A binder for this site had to cover a patch of mixed character. The target, an ATP-binding protein from Chloroflexota, presented helices on which leucines, alanines and aromatic rings lay among lysines and acidic residues. Covering nonpolar surface is generally favorable, but burying a charge without a partner is costly.

Target sequence: MNRPSLILISGAPGTGKTYLARRLAEELPVVVLEKDAIKETLFDAVGEGDSEWSKKLGGATFALLRMLVESHLKAGQSVVAESTFQPEFDAPLLECMRERFDFGVLELHCHTDADTALSRYVQRIDSDDRHVGHLAGMSRDVHVEELRERFGSYGPLAAGKELIRIDTTDFSRVDYAAIVERVRAAIDSGGGS

Starting design, a 63-residue minibinder: MKNRETIIKLIVLFFIILMKYNDGGDEESLKKLIKRIKKMSDKSLRKFLNELIDELAKIYYRD

This is the structural model for those sequences.
Amino acid sequence: MNRPSLILISGAPGTGKTYLARRLAEELPVVVLEKDAIKETLFDAVGEGDSEWSKKLGGATFALLRMLVESHLKAGQSVVAESTFQPEFDAPLLECMRERFDFGVLELHCHTDADTALSRYVQRIDSDDRHVGHLAGMSRDVHVEELRERFGSYGPLAAGKELIRIDTTDFSRVDYAAIVERVRAAIDSGGGS
Amino acid sequence: MKNRETIIKLIVLFFIILMKYNDGGDEESLKKLIKRIKKMSDKSLRKFLNELIDELAKIYYRD
Repeated sequence: MNRPSLILISGAPGTGKTYLARRLAEELPVVVLEKDAIKETLFDAVGEGDSEWSKKLGGATFALLRMLVESHLKAGQSVVAESTFQPEFDAPLLECMRERFDFGVLELHCHTDADTALSRYVQRIDSDDRHVGHLAGMSRDVHVEELRERFGSYGPLAAGKELIRIDTTDFSRVDYAAIVERVRAAIDSGGGS
Repeated sequence: MKNRETIIKLIVLFFIILMKYNDGGDEESLKKLIKRIKKMSDKSLRKFLNELIDELAKIYYRD
């Protein structure tokens, strides 16, 4: 059985994580788990609420994401997880997984400056591309201020040779083909390299 | 209602996850749960699912 790899796609809202995740899903035979897609499924099933409800649903979403990741790794299958990872909660969970399973880690950390990320985030809200549940009944201005306050708190979880930082300020300068091949190599080598 | 089957599936999934975290529950507990929840009203199902969500959130946000 091959040693699987866990591929993490991390970064603040507005840093291009979702585009990268979907690019990998299109070009590689690998399952891609998107935290927000899971949370939106839960919103559709149980309803939307205020910010406290959204936070509770977020916690449940992370529990589901963890369980799905572990199921893949137990089966010897590499998997991609895309999320707004929070080192305070997620770094201890990753360390616990390393003690229980044998797998490789590659983190793709999308980053840009706060103003660029905020502009992209606002554009998504203004164009109705953001699921209404994530708005939690609050105005656009409240969401902008919350993102600004928390901007530095969204990963990365890994360090050293397990971490690749991807500057997404200008999408046209991102070498997506090279990133795809790096992920392919991690999946094909069984996470050893 | 369109969401009833989805809600039941989520309850079963979340219950299985919680059994793993609590080192509890068994095959008979799950069978009894499934039998019970299929007879519950829509209101009771949503309330129960919300309770499971609360428990999962507590696990994630601990510390």

The binder met the site with helix 1, helix 3 and its C-terminal tail. All structures and binding effects here were computed, not measured, and may be mistaken. Each trial altered the best design so far, called the parent, and every change refers to a binder residue.

## Trial 1: D54Q

D54, on helix 3, formed a salt bridge with target K56. With glutamine there, the design ranked lower than the parent and could not be placed reliably on the target. Glutamine can hydrogen-bond but carries no charge, so losing the ion pair was the likely cause.

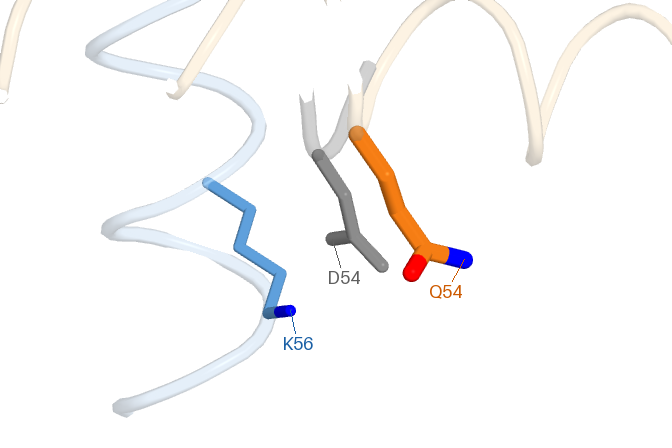
D54Q near target K56, with the old side chain gray, the new one orange and target residues blue. These views use one predicted model apiece and draw its polar contacts as dashes; the description keeps to bonds found in a majority of the models.

## Trial 2: L10I and I17L

On helix 1, L10 rested on target L42, and I17 on target L64 and M67. Predicted binding was essentially unchanged by the two swaps, and the parent stayed. I10 only grazed the target, while L17 met target M67 and L68. Binder L13 lost its contacts as Y21 and L56 gained some, so gains and losses may have cancelled.

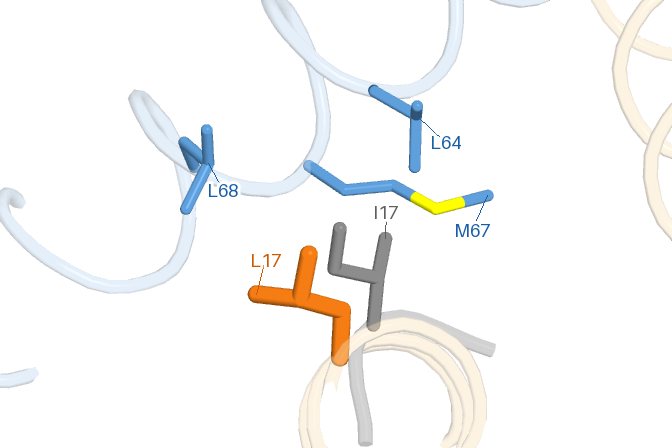
I17L with target L64, M67 and L68, the old binder overlaid on the new pose.

## Trial 3: Y21L and D63N

Y21, on helix 1, brushed target A63 and R66, while the terminal D63 had no lasting partner. The variant scored about level with the parent and was not kept. L21 skimmed target R66, and N63 skimmed target E88, F89 and L93. Both positions probably contributed little in this pose.

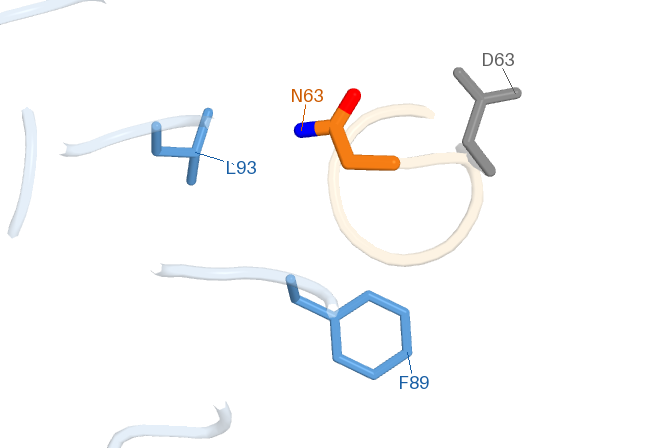
D63N with target F89 and L93.

## Trial 4: Y60N

In the tail, Y60 lay against target G59, F62, F89 and L93 and hydrogen-bonded to target D90. Asparagine improved predicted binding, and this design became the parent. N60 touched only target G59, but the pose shifted: binder F14 reached target A60, and binder Y61 gained target E52 and K56 while losing a hydrogen bond to the target K55 backbone. Removing the ring may have let the binder settle better, a reminder that a residue with many contacts can still be dispensable.

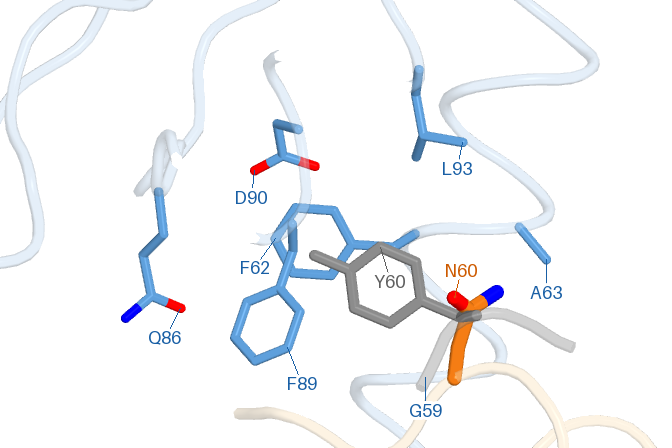
Y60N with target G59, F62, F89, D90 and their neighbors.

## Trial 5: R62Q

In the new parent, R62 lay along target F62 and F89 and made a salt bridge with target D90, much the same patch that Y60 had occupied. Its backbone hydrogen-bonded to that of target K55 and G59. The glutamine variant ranked far lower, with no dependable pose. Arginine offers a long, flat-ended side chain to aromatic rings and a positive charge to aspartate, and glutamine was probably too short and too neutral to substitute.

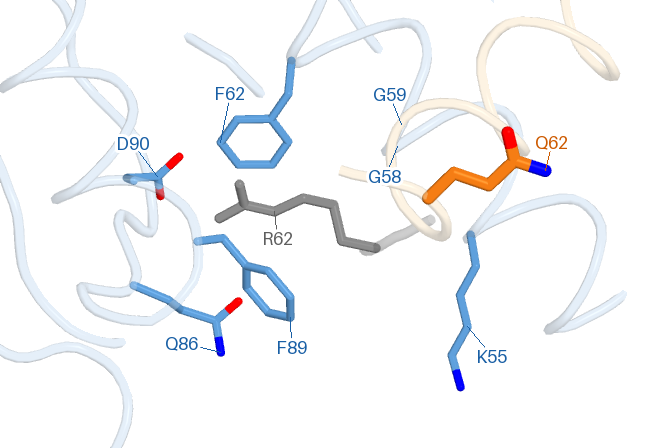
R62Q overlaid on the parent's pose, with target residues including F62, F89 and D90.

## Trial 6: Y61R

The neighboring Y61 nestled against target E52, K55 and K56. Arginine sent the design far below the parent and left its placement uncertain. Although it might have paired with the target glutamate, it removed the ring and brought positive charge toward two lysines, either of which could have been costly.

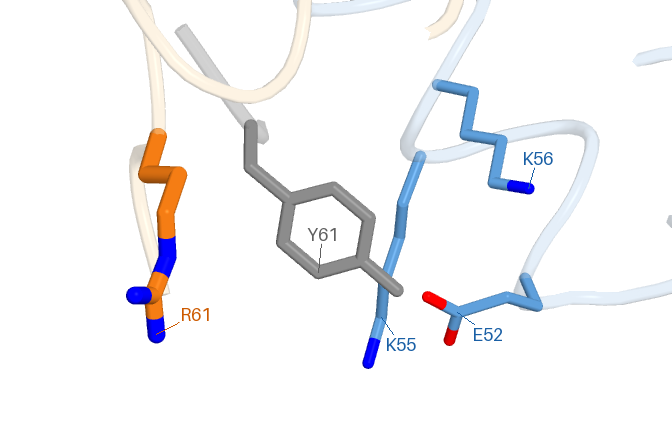
Y61R with target E52, K55 and K56.

## Trial 7: L13I and Y61I

L13, on helix 1, contacted target L64 and M67, and Y61 again began against target E52, K55 and K56. Predicted binding was greatly reduced, and no clear pose emerged. Isoleucine lacks the flat face that tyrosine can lay along lysine's carbon chain. That suggested a problem beyond charge at position 61, though L13I may have shared the blame.

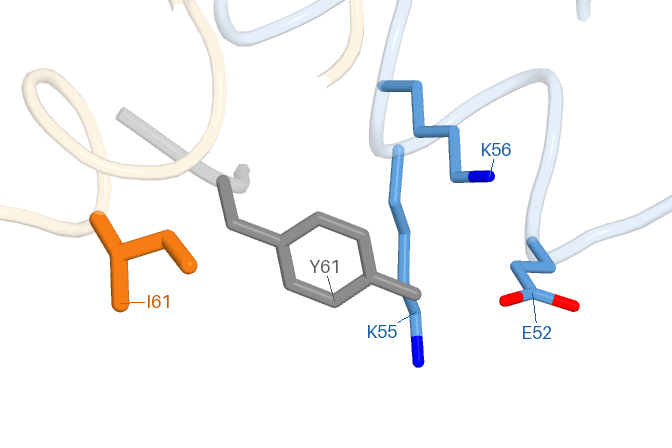
Y61I with target E52, K55 and K56.

## Trial 8: N3W and Y61S

N3, at the start of helix 1, lightly touched target D44 and A45, while Y61 held its glutamate and two lysines on the target. This pair also scored far below the parent, without a trustworthy pose. The tryptophan's effect could not be separated, but positive, nonpolar and small polar replacements of Y61 had now all accompanied large drops, pointing to a need for the ring.

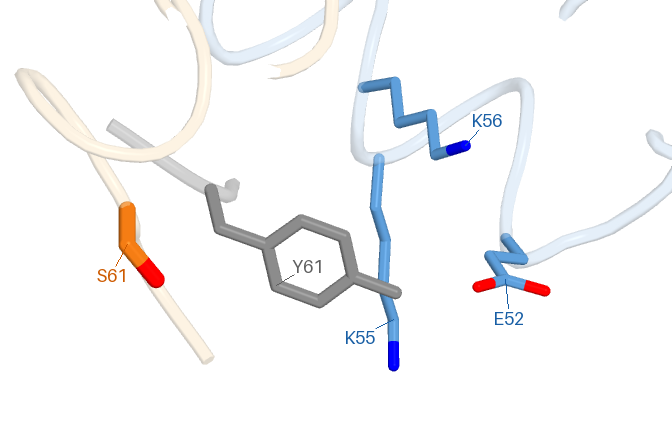
Y61S with target E52, K55 and K56.

## Trial 9: N3M and L13M

N3 made only glancing contact with target D44 and A45, and L13 sat on target L64 and M67. With two methionines the design ranked higher, and both were carried forward. M3 settled firmly against target D44 and A45, while M13 kept the leucine's partners. Binder N50 gained target V46, and binder I17 lost target L64. Flexible nonpolar side chains may have fitted the surface better, though neither was tested alone.

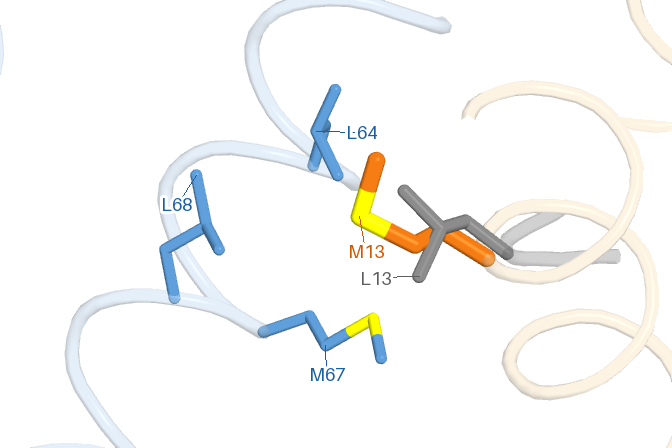
L13M with target L64, M67 and L68.

## Trial 10: F14L and N50K

F14, on helix 1, spanned target L42, A60 and L64, and N50, on helix 3, touched target V46 and W53. The variant scored above the parent and replaced it. L14 retained only target L64, which binder I17 regained, and K50 kept both of the asparagine's partners. Binder D63 lost polar links to target K39 and S54. Lysine's long carbon chain may suit the valine and tryptophan, but the contacts did not clearly explain the gain.

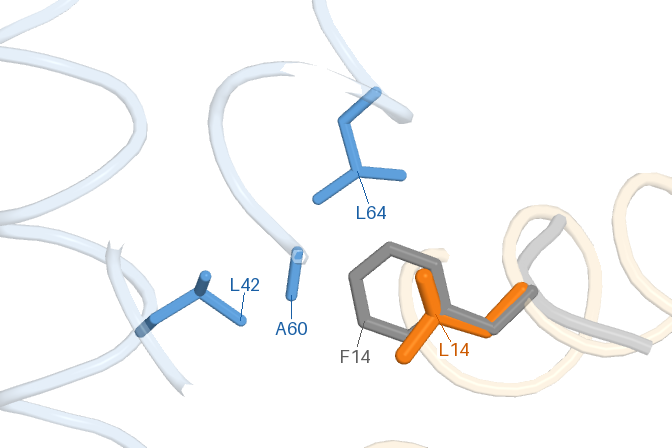
F14L with target L42, A60 and L64.

## Trial 11: I53A

From the middle of helix 3, I53 reached target V46, W53, K56, L57 and A60. Trimming it to alanine sharply reduced predicted binding. A53 just reached target W53 and L57, so a methyl group probably left this largely nonpolar hollow unfilled.

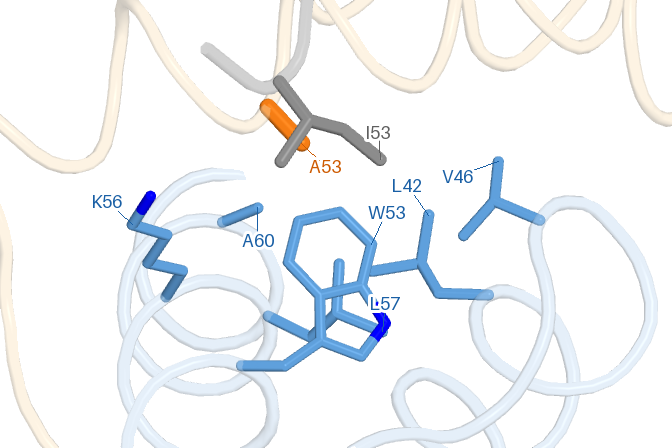
I53A among target L42, V46, W53, K56, L57 and A60.

## Trial 12: L10P and D63P

L10 leaned on target L42, and D63 now formed a salt bridge with target K35. The double proline variant ranked lower. P10 still touched target L42, and P63 traded the salt bridge for target F89 and L93. Binder M3 lost both its partners and binder I17 lost target L64, despite new contacts from L14 and Y61. Proline lacks the backbone NH that a helix needs, so P10 may have disturbed helix 1, although the lost ion pair could also have mattered.

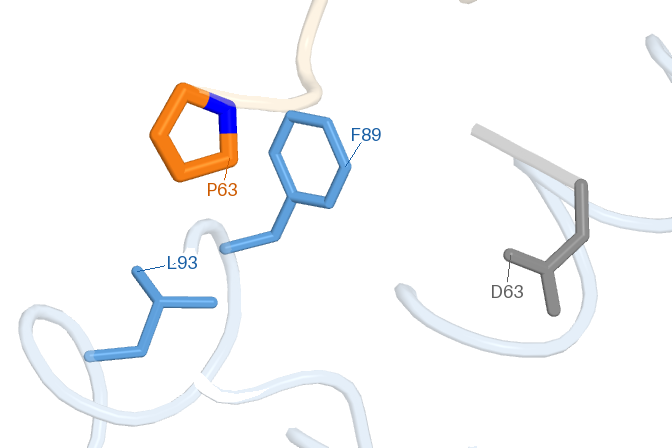
D63P with target F89 and L93, the old binder overlaid on the new pose.

## Trial 13: K2S and D54E

K2, at the N-terminus, had no persistent partner, and D54 paired with target K56. Predicted binding improved, making this the next parent. S2 likewise stayed clear of the target, whereas E54 kept the salt bridge and also lay against the lysine's side chain. Extra reach with the same charge was a plausible explanation, consistent with trial 1, but K2S could have contributed.

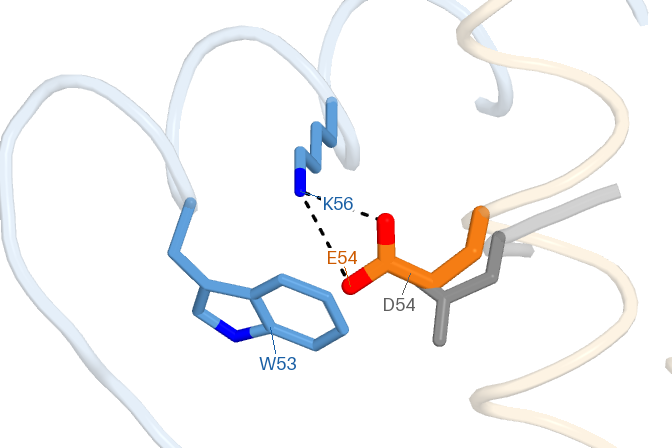
D54E with target W53 and K56.

## Trial 14: L56S and R62D

L56, on helix 3, covered target A60. R62 held its earlier partners and also hydrogen-bonded to target Q86. The changes put the design below the parent. S56 scarcely met target A60, D62 found no stable contact, and binder Y61 lost target K55 and K56. An aspartate facing target D90 would be repelled, which may have loosened the tail, while serine gave up nonpolar cover.

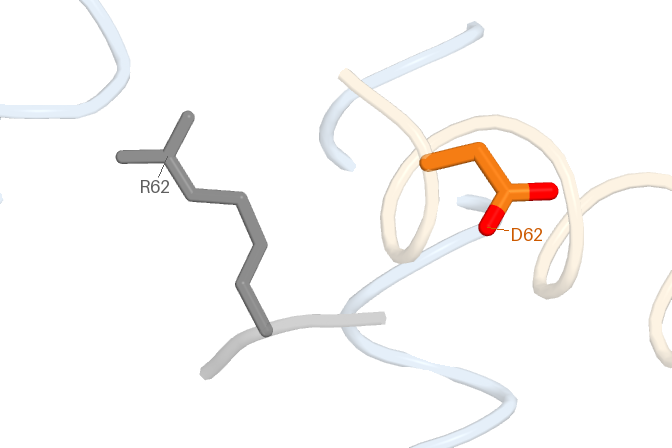
R62D, with the old binder overlaid on the new pose and no target residue near enough to draw.

## Trial 15: K50I and I53Q

K50 lay on target V46 and W53, and I53 on those two plus target K56 and L57. The result ranked far lower, and its pose was unresolved. Glutamine would put a polar amide in the nonpolar hollow, a likely penalty given trial 11, though K50I was not tested separately.

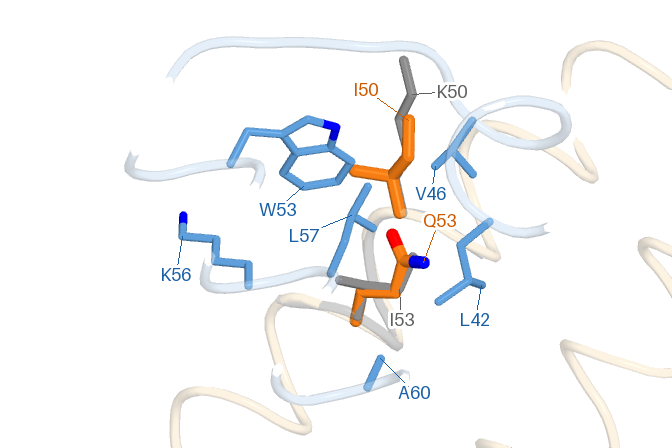
I53Q and K50I overlaid on the parent's pose, with target residues including V46, W53 and L57.

## Trial 16: I17L and L56I

I17 contacted target A63, L64 and M67, and L56 contacted target A60. Exchanging the isomers reduced predicted binding, so the parent stayed. Both new residues kept the same partners, and only binder D63's contact with target K55 disappeared. The contacts offered no clear explanation.

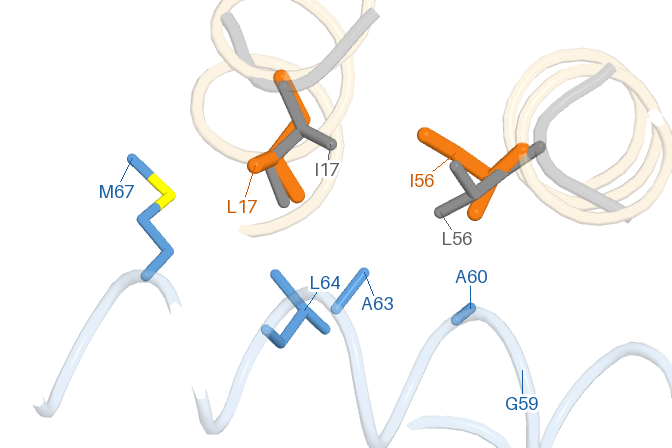
I17L and L56I with target G59, A60, A63, L64 and M67.

## What the target wants

The best design came from trial 13 and carried K2S, N3M, L13M, F14L, N50K, D54E and Y60N. It ranked far higher than the start, with a confidently modelled interface.

Final design: MSMRETIIKLIVMLFIILMKYNDGGDEESLKKLIKRIKKMSDKSLRKFLKELIEELAKINYRD

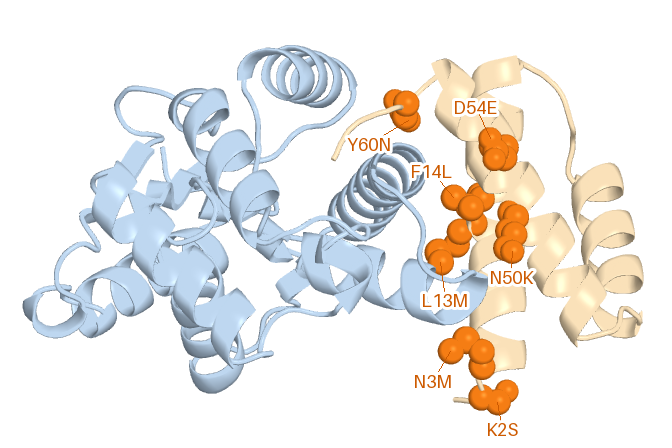
The final complex, with the target pale blue, the binder pale orange and changed side chains as orange spheres.

The predictions favored a nonpolar core with polar partners around it. On helix 3, position 53 needed a substantial nonpolar side chain, here isoleucine, against target V46, W53 and L57, and position 54 did best with an acid for target K56. In the tail, they favored tyrosine at 61 against target E52, K55 and K56, and arginine at 62 for target F62, F89 and D90, with the smaller asparagine preferred over tyrosine at 60.

Helix 1 supplied aliphatic cover through M3 on target D44 and A45, L10 on target L42, and M13, L14 and I17 around target L64 and M67. Support for M3, M13, L14 and K50 came only from paired changes. The predictions argued against shrinking position 53, neutralizing 54 or 62, and removing the ring at 61. Less certainly, they also disfavored a polar residue at 53, an acid at 62 and proline within helix 1.